How can a small helical protein grip a surface where greasy side chains lie among charged and polar ones? That is the problem posed by this site on the bacterial septation protein SpoVG, where helices, strands and loops meet. All structures and outcomes here are computed, so experiments might tell a different story.

The target sequence: MQVTEVRITLRDEPKLKAFANITFDDSFVIRGLKIINGQKGFFVSMPSRKRIDGSFQDIVHPVSVDLRKHIEDKVLEAFDRKMKEII

The starting 64-residue minibinder: SDSAEARRELASMSPDQAAKFVRDIKRDVHENGVSPEAFMIVMTMIKFFKENGMDDLLNLLIHQ

Here is the predicted structure of the unmutated complex.
Amino acid sequence: MQVTEVRITLRDEPKLKAFANITFDDSFVIRGLKIINGQKGFFVSMPSRKRIDGSFQDIVHPVSVDLRKHIEDKVLEAFDRKMKEII
Amino acid sequence: SDSAEARRELASMSPDQAAKFVRDIKRDVHENGVSPEAFMIVMTMIKFFKENGMDDLLNLLIHQ
Repeated sequence: MQVTEVRITLRDEPKLKAFANITFDDSFVIRGLKIINGQKGFFVSMPSRKRIDGSFQDIVHPVSVDLRKHIEDKVLEAFDRKMKEII
Repeated sequence: SDSAEARRELASMSPDQAAKFVRDIKRDVHENGVSPEAFMIVMTMIKFFKENGMDDLLNLLIHQ
């Protein structure tokens, strides 16, 4: 299961720096991933919904460590490429 | 976190200093990737150049 396309939309907010949509195997799209500037730098957040108590719950998530890293690597690579394309 | 400081520095620059700064930040991103600081600087420059009508500098920074 491979990420075959990433589409980035840049944002200028304090923590939220981009939205990302990913396509697996040219066949399945997940929308609403986020690139967040955290204390340790950029990280990728899964699509989530806000619960009544104000916490967030992921709608979808990878269940393997390898897939989680693969998604994060591909999304952050695309984020980097997007910035290089516009400047 | 310090976009206000970045704006103050930009406002103090001559056109030539600003052009050099634009070229330097573009080189840094190209060679080292986009860091949180570099991202903040680029987005701050875009906003500053647009707000102040500095079209030559804006075109230098975000040329396709």

Each round is compared with the reference, the best design so far, which changes only when a variant outranks it. Swapped residues belong to the binder, and the residues they touch belong to the target.

## Round 1

Pro36, in helix 3, rests on Asn37 and Phe42, while loop residue Ile62 grazes Ile86 and Ile87. What does P36S/I62V do?

The design ranks worse. Ser36 hydrogen-bonds to Asn37 and still meets Phe42, and Val62 stays peripheral. Both swaps shed nonpolar surface, so either could be responsible.

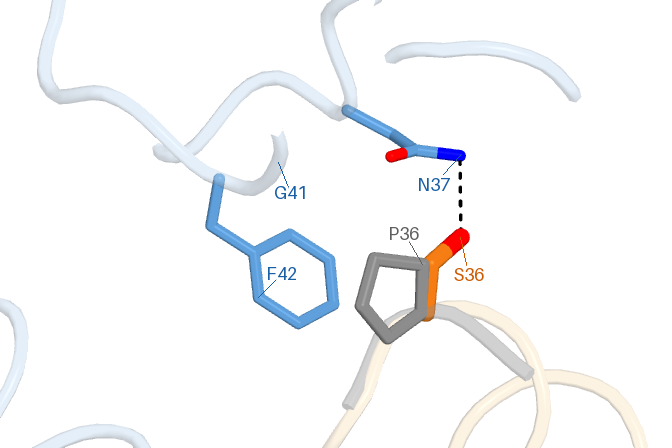
P36S near Asn37 and Phe42, with the old side chain gray, the new one orange and target residues blue. Each close-up shows one of several predicted models, with close polar atoms joined by dashes; some don't hold up in repeat predictions, and the text doesn't count them.

## Round 2

Lys26, in helix 2, lies against Ile87, and Pro36 against Asn37 and Phe42. How does K26I/P36R fare?

It ranks far worse. Ile26 keeps its contact, and Arg36 hydrogen-bonds to Asn37 and the Gly38 backbone. However, binder Val34 loses target Phe79 and binder Phe39 loses target Phe42, suggesting disturbed hydrophobic packing.

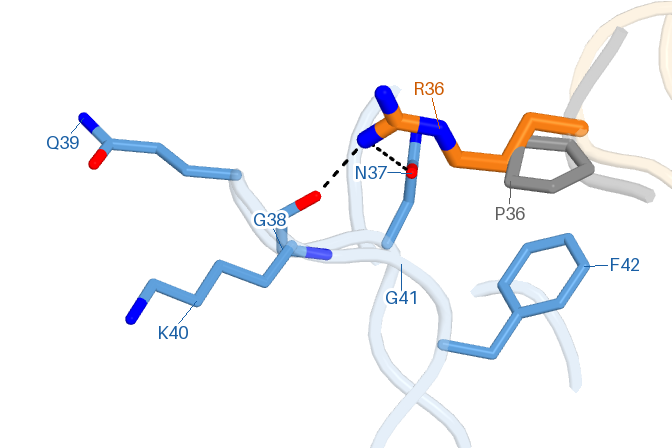
P36R beside target residues Asn37 through Phe42.

## Round 3

His30, in helix 2, brushes Lys84, while Phe39, in helix 3, nestles among Lys17, Phe42, Phe79 and Met83. What follows from H30W/F39D?

The result ranks far worse, with no reliable binding pose. A carboxylate in that largely greasy pocket is probably costly, though the bulky tryptophan may contribute.

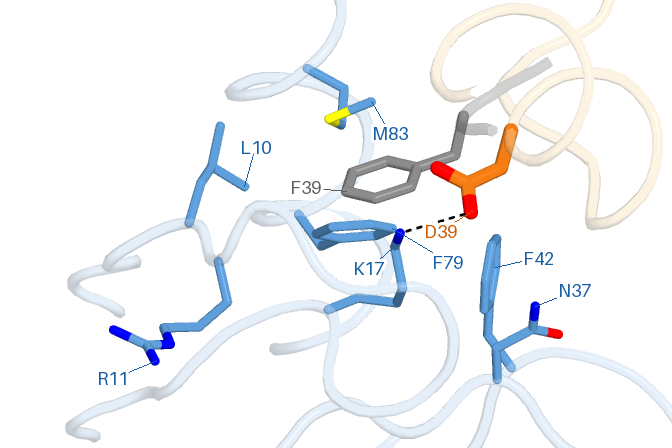
F39D with the target's Lys17, Phe42, Phe79 and Met83.

## Round 4

Loop residue Ser35 skims Phe42, one of the pocket residues around Phe39. Where does S35E/F39H land?

This pair ranks far worse. Glu35 remains marginal, and His39 keeps Lys17, Phe79 and Met83 but loses Phe42. The smaller, more polar ring may fill the pocket poorly.

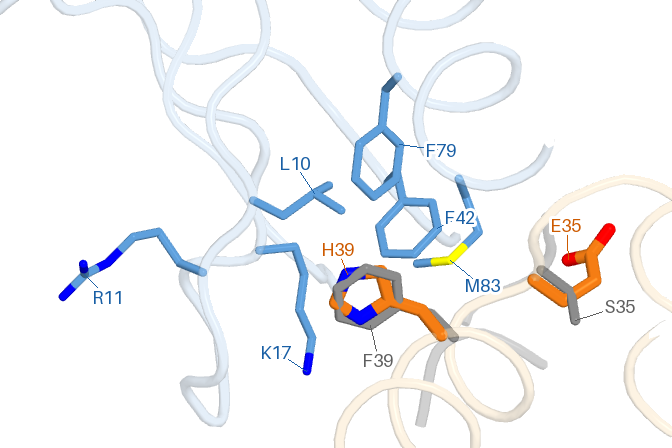
F39H and S35E near the target's Phe42, Phe79 and Met83.

## Round 5

Val29, in helix 2, sits against Ile87, and Leu61, in helix 4, hardly reaches Ile86 and Ile87. What about V29R/L61M?

The variant ranks far worse, and its placement on the target becomes uncertain. Long, charged arginine may not fit valine's compact niche, but neither swap is tested alone.

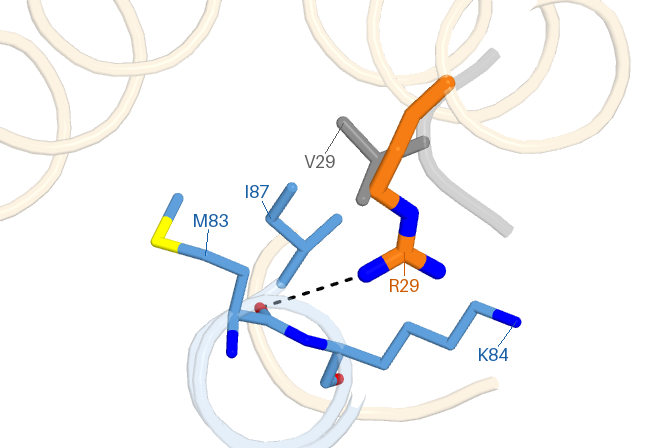
V29R near the target's Met83, Lys84 and Ile87.

## Round 6

Pro36 contacts Asn37 and the ring of Phe42. What happens with P36F alone?

It ranks far worse, and no dependable pose emerges. Proline's compact, rigid ring probably suits this spot near the start of helix 3, a role other side chains cannot readily copy.

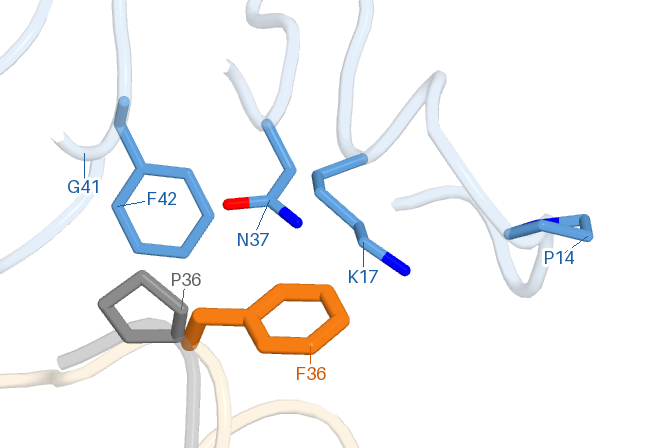
P36F beside the target's Asn37, Gly41 and Phe42.

## Round 7

His30 grazes Lys84. Loop residue Val34 leans on Phe79, Asp80 and Met83, with a backbone hydrogen bond to Asp80. How does H30F/V34Y compare?

The design ranks far worse. Phe30 meets Lys84 and Ile87, while Tyr34 keeps the Asp80 bond and adds one to the Met83 backbone but leaves Phe79. Other contacts rearrange, with binder Met43 losing target Asp12, so the added bulk may shift the whole binder.

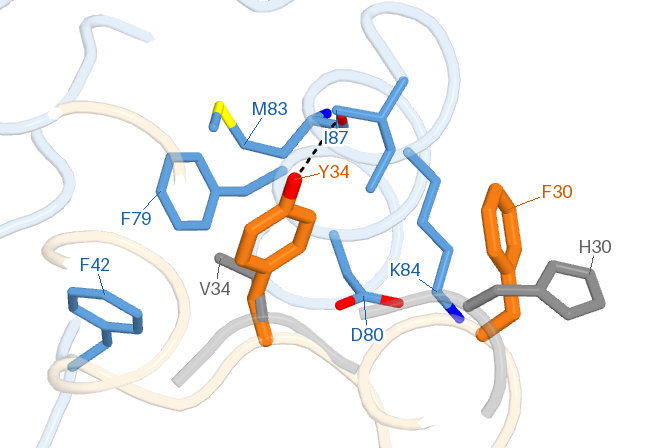
V34Y and H30F near the target's Phe79, Asp80, Met83 and Lys84.

## Round 8

Leu61 and Ile62 both lie at the fringe of Ile86 and Ile87. What comes of L61M/I62L?

It ranks worse. Met61 now rests on Ile87, and Leu62 stays at the edge. These contacts do not explain the decline.

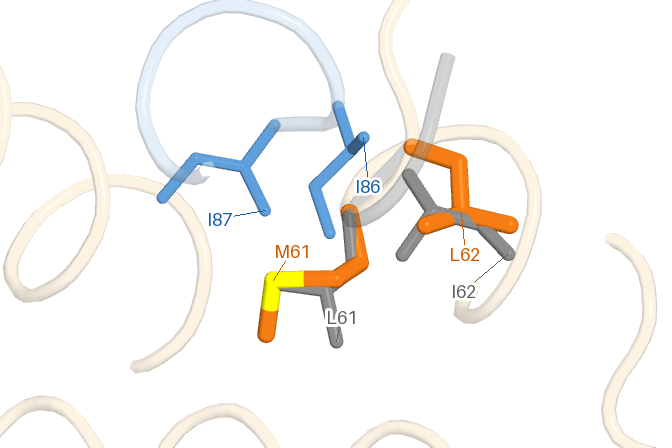
L61M and I62L beside the target's Ile86 and Ile87.

## Round 9

Pro36 touches Asn37 and Phe42, and Phe39 occupies the pocket next door. How does P36L/F39Y do?

The pair ranks far worse, without a trustworthy pose. Since replacing Pro36 alone was damaging in round 6, its loss could suffice here, leaving the tyrosine's effect unclear.

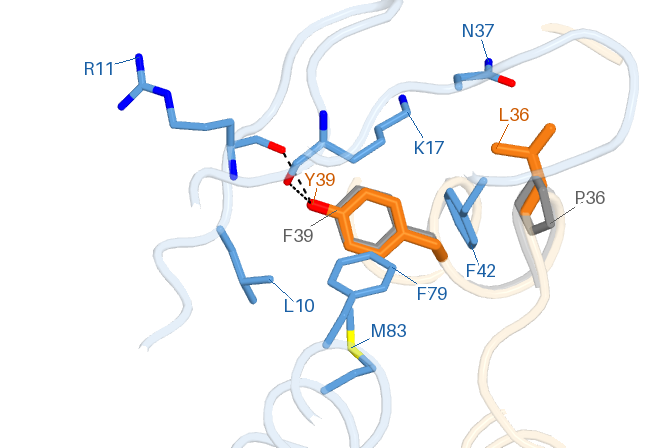
F39Y and P36L with the target's Lys17, Asn37 and Phe42.

## Round 10

His30 lightly touches Lys84, and Met43, in helix 3, lies against Asp12. What is the effect of H30D/M43D?

This variant ranks far worse and cannot be placed with confidence. Asp43 would face another negative charge in Asp12, so repulsion is a plausible cause, though Asp30 may matter too.

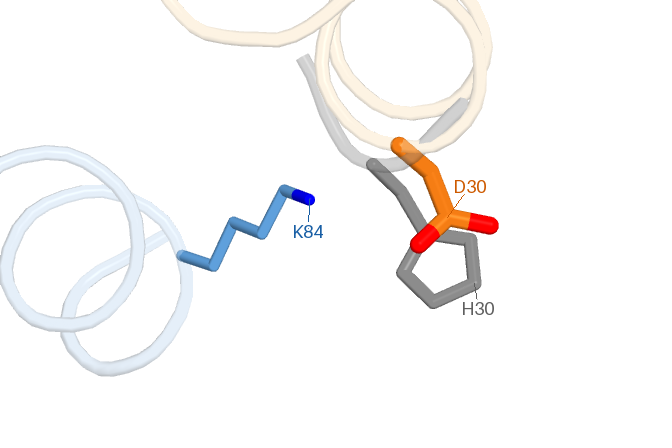
H30D beside the target's Lys84.

## Round 11

Phe39 sits among Lys17, Phe42, Phe79 and Met83, and loop residue His63 skims Glu85, Ile86 and Ile87. What does F39Y/H63R bring?

The design ranks better and becomes the reference. Tyr39 keeps the pocket contacts and hydrogen-bonds to the backbones of Arg11 and Lys17, apparently adding polar anchors without sacrificing the ring. Arg63 lies against Ile86 and Ile87 and hydrogen-bonds to both backbones. Either swap, or both, could supply the gain.

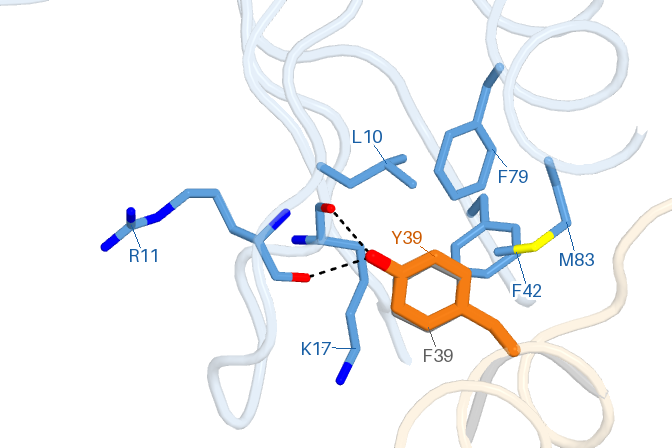
F39Y among the target's Arg11, Lys17, Phe42, Phe79 and Met83.

## Round 12

In this reference, His30 rests on Lys84 and hydrogen-bonds to the Ile87 backbone. How does H30F fare alone?

It ranks better and is carried forward. Phe30 gives up the hydrogen bond but covers both Lys84 and Ile87. That nonpolar packing seems to outweigh the losses, which include binder Val42's contact with Ile87 and binder Arg63's packing on Ile86. In hindsight, V34Y is the likelier problem in round 7.

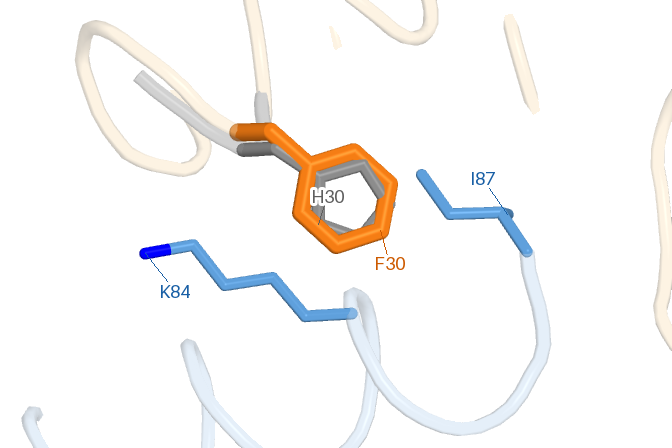
H30F with the target's Lys84 and Ile87.

## Round 13

Tyr39 occupies the pocket and bonds to the Arg11 and Lys17 backbones. What happens with Y39Q?

The swap ranks far worse. Gln39 touches the same pocket residues and hydrogen-bonds to Lys17, but the Arg11 bond is gone. A flexible amide probably cannot match the broad face of an aromatic ring.

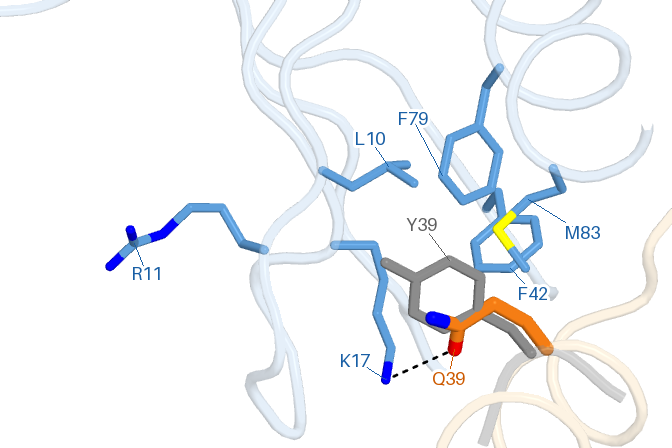
Y39Q among the target's Arg11, Lys17, Phe42 and Phe79.

## Round 14

Tyr39 sits in the pocket, while Arg63 rests on Ile87 and bonds to the Ile86 and Ile87 backbones. Where does Y39N/R63I land?

It ranks far worse. Asn39 bonds to Lys17 but packs only against Phe42, and Ile63 retains just the main-chain bond to Ile86. Both patches thin out, so both may contribute.

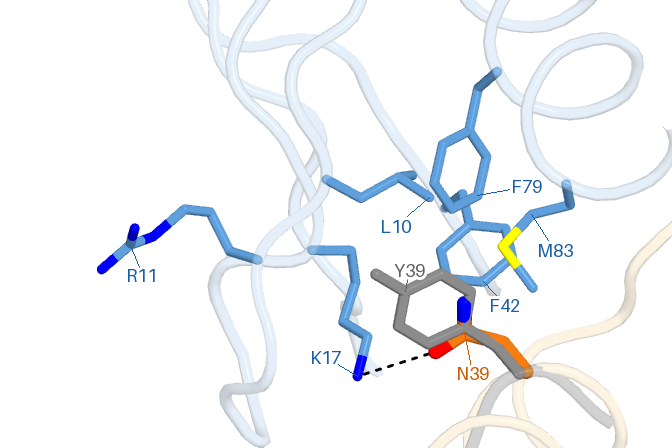
Y39N near the target's Lys17, Phe42, Phe79 and Met83.

## Round 15

Phe30 covers Lys84 and Ile87, and Leu61 is at the margin of Ile86 and Ile87. What about F30M/L61K?

The result ranks far worse, with no convincing pose. Losing the flat ring could be responsible, as could putting a charge on helix 4.

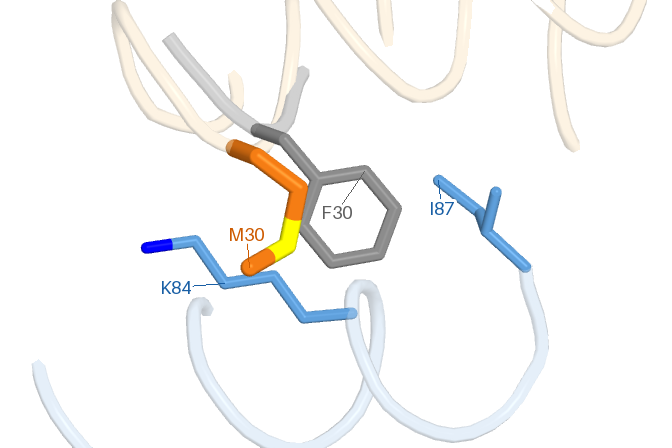
F30M beside the target's Lys84 and Ile87.

## Round 16

Phe30 and Arg63 both contact Ile87, with Phe30 also on Lys84 and Arg63 bonded to Ile86. How does F30V/R63L compare?

This pair ranks far worse. Val30 scarcely reaches Lys84, and Leu63 makes no lasting contact. Hydrophobic character apparently counts for little without the reach to cover the end of the target chain.

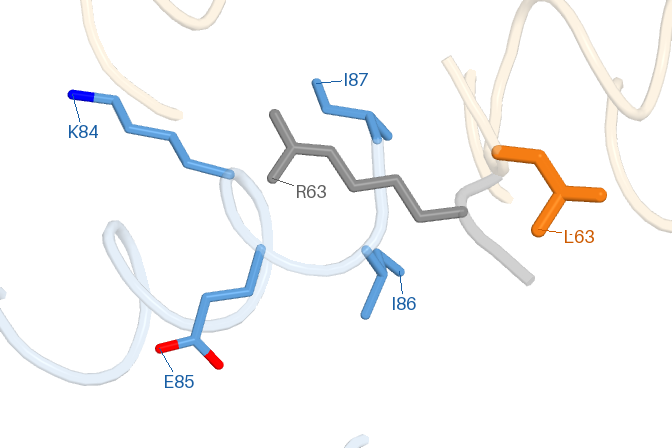
R63L near target residues Lys84 through Ile87.

## Round 17

Lys26 lies against Ile87. What does K26T do?

It ranks far worse. Thr26 still touches Ile87, but binder Arg63 loses its hydrogen bond to that residue's backbone. Ile87 ends the target chain, so lysine's charge may complement the terminal carboxylate, which neither threonine nor round 2's isoleucine could do.

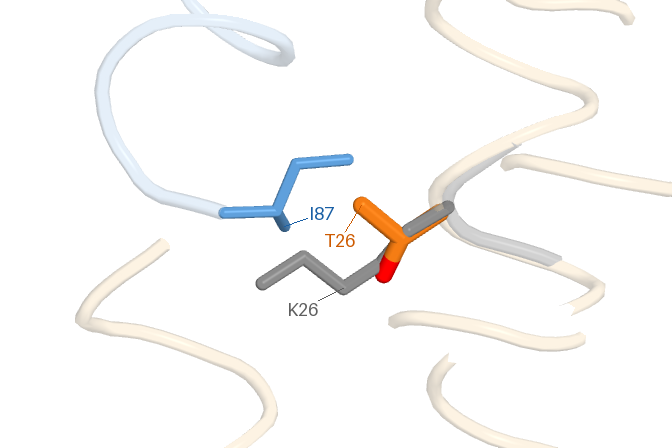
K26T beside the target's Ile87.

## Round 18

Ser3, in helix 1, has no stable partner on the target, and Met43 touches Asp12. What follows from S3R/M43F?

The design ranks better and takes over as the reference. Arg3 forms a salt bridge with Asp12, while Phe43 contacts Leu10 and Met83 as well as Asp12. Charge pairing and wider hydrophobic packing are both plausible benefits, and their shares cannot be separated.

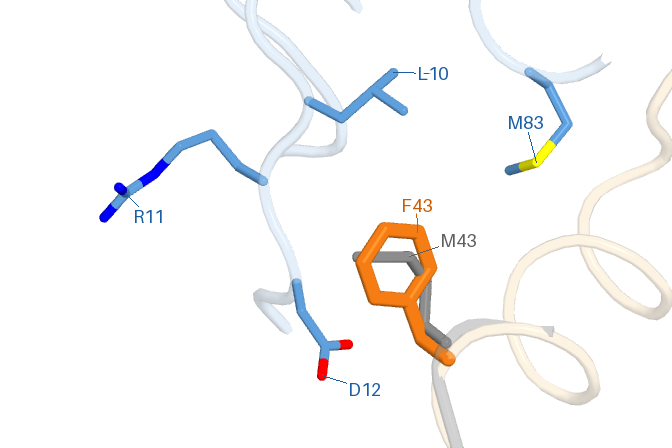
M43F among the target's Leu10, Asp12 and Met83.

## Round 19

Phe30 rests on Lys84 and Ile87, and Ile62 just brushes Ile86 and Ile87. How does F30Y/I62R fare?

The variant ranks worse. Tyr30 keeps the packing and adds hydrogen bonds to the Lys84 and Ile87 backbones, while Arg62 stays peripheral. The contacts offer no clear explanation, and either swap could be the cause.

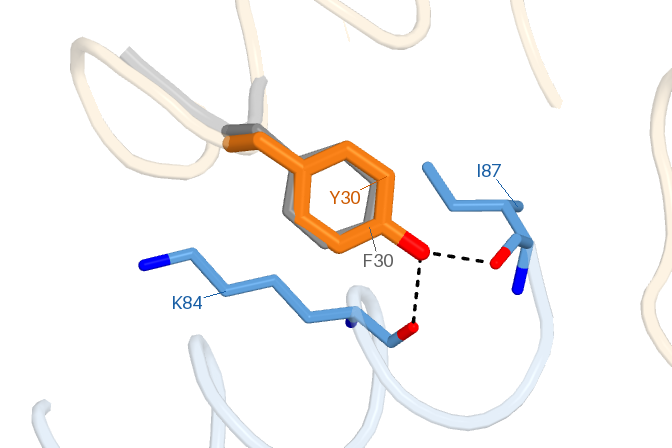
F30Y with the target's Lys84 and Ile87.

## The resulting design

The best design comes from round 18 and carries S3R/H30F/F39Y/M43F/H63R. It ranks far better than the start, with a confidently predicted interface.

Its sequence: SDRAEARRELASMSPDQAAKFVRDIKRDVFENGVSPEAYMIVFTMIKFFKENGMDDLLNLLIRQ

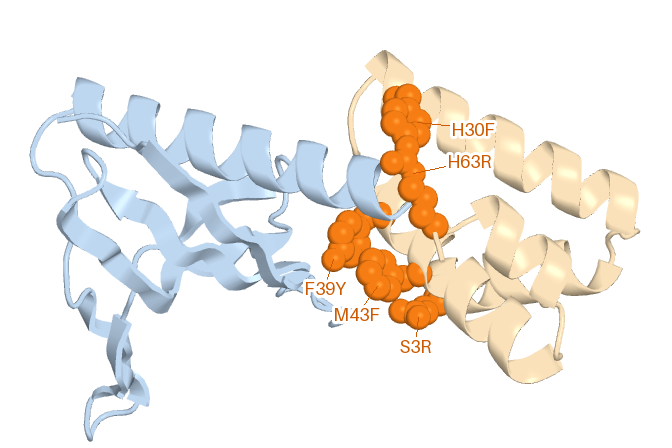
The whole final complex, with the target pale blue, the binder pale orange and side chains that differ from the start as orange spheres.

## What SpoVG wants from a binder

The predictions favor a large aromatic ring at binder position 39, ideally tyrosine, which packs among target Leu10, Lys17, Phe42, Phe79 and Met83 while bonding to nearby backbone. Around it, they favor compact Val34 and Pro36, with Val42 and Phe43 against target Met83. Binder Arg3 supplies a countercharge for target Asp12.

At the end of the target chain, the models prefer binder Lys26, Val29 and Phe30 against Ile87, with Arg63 hydrogen-bonding to the backbone.

They disfavor replacing Pro36 or Lys26 and placing smaller polar residues at 39. Evidence from paired swaps also cautions against acid at 43, bulk at 29 or 34, non-aromatic residues at 30, aliphatic ones at 63 and changes at 61 or 62. Extra hydrogen bonds alone do not ensure better predicted binding, especially when hydrophobic packing is lost.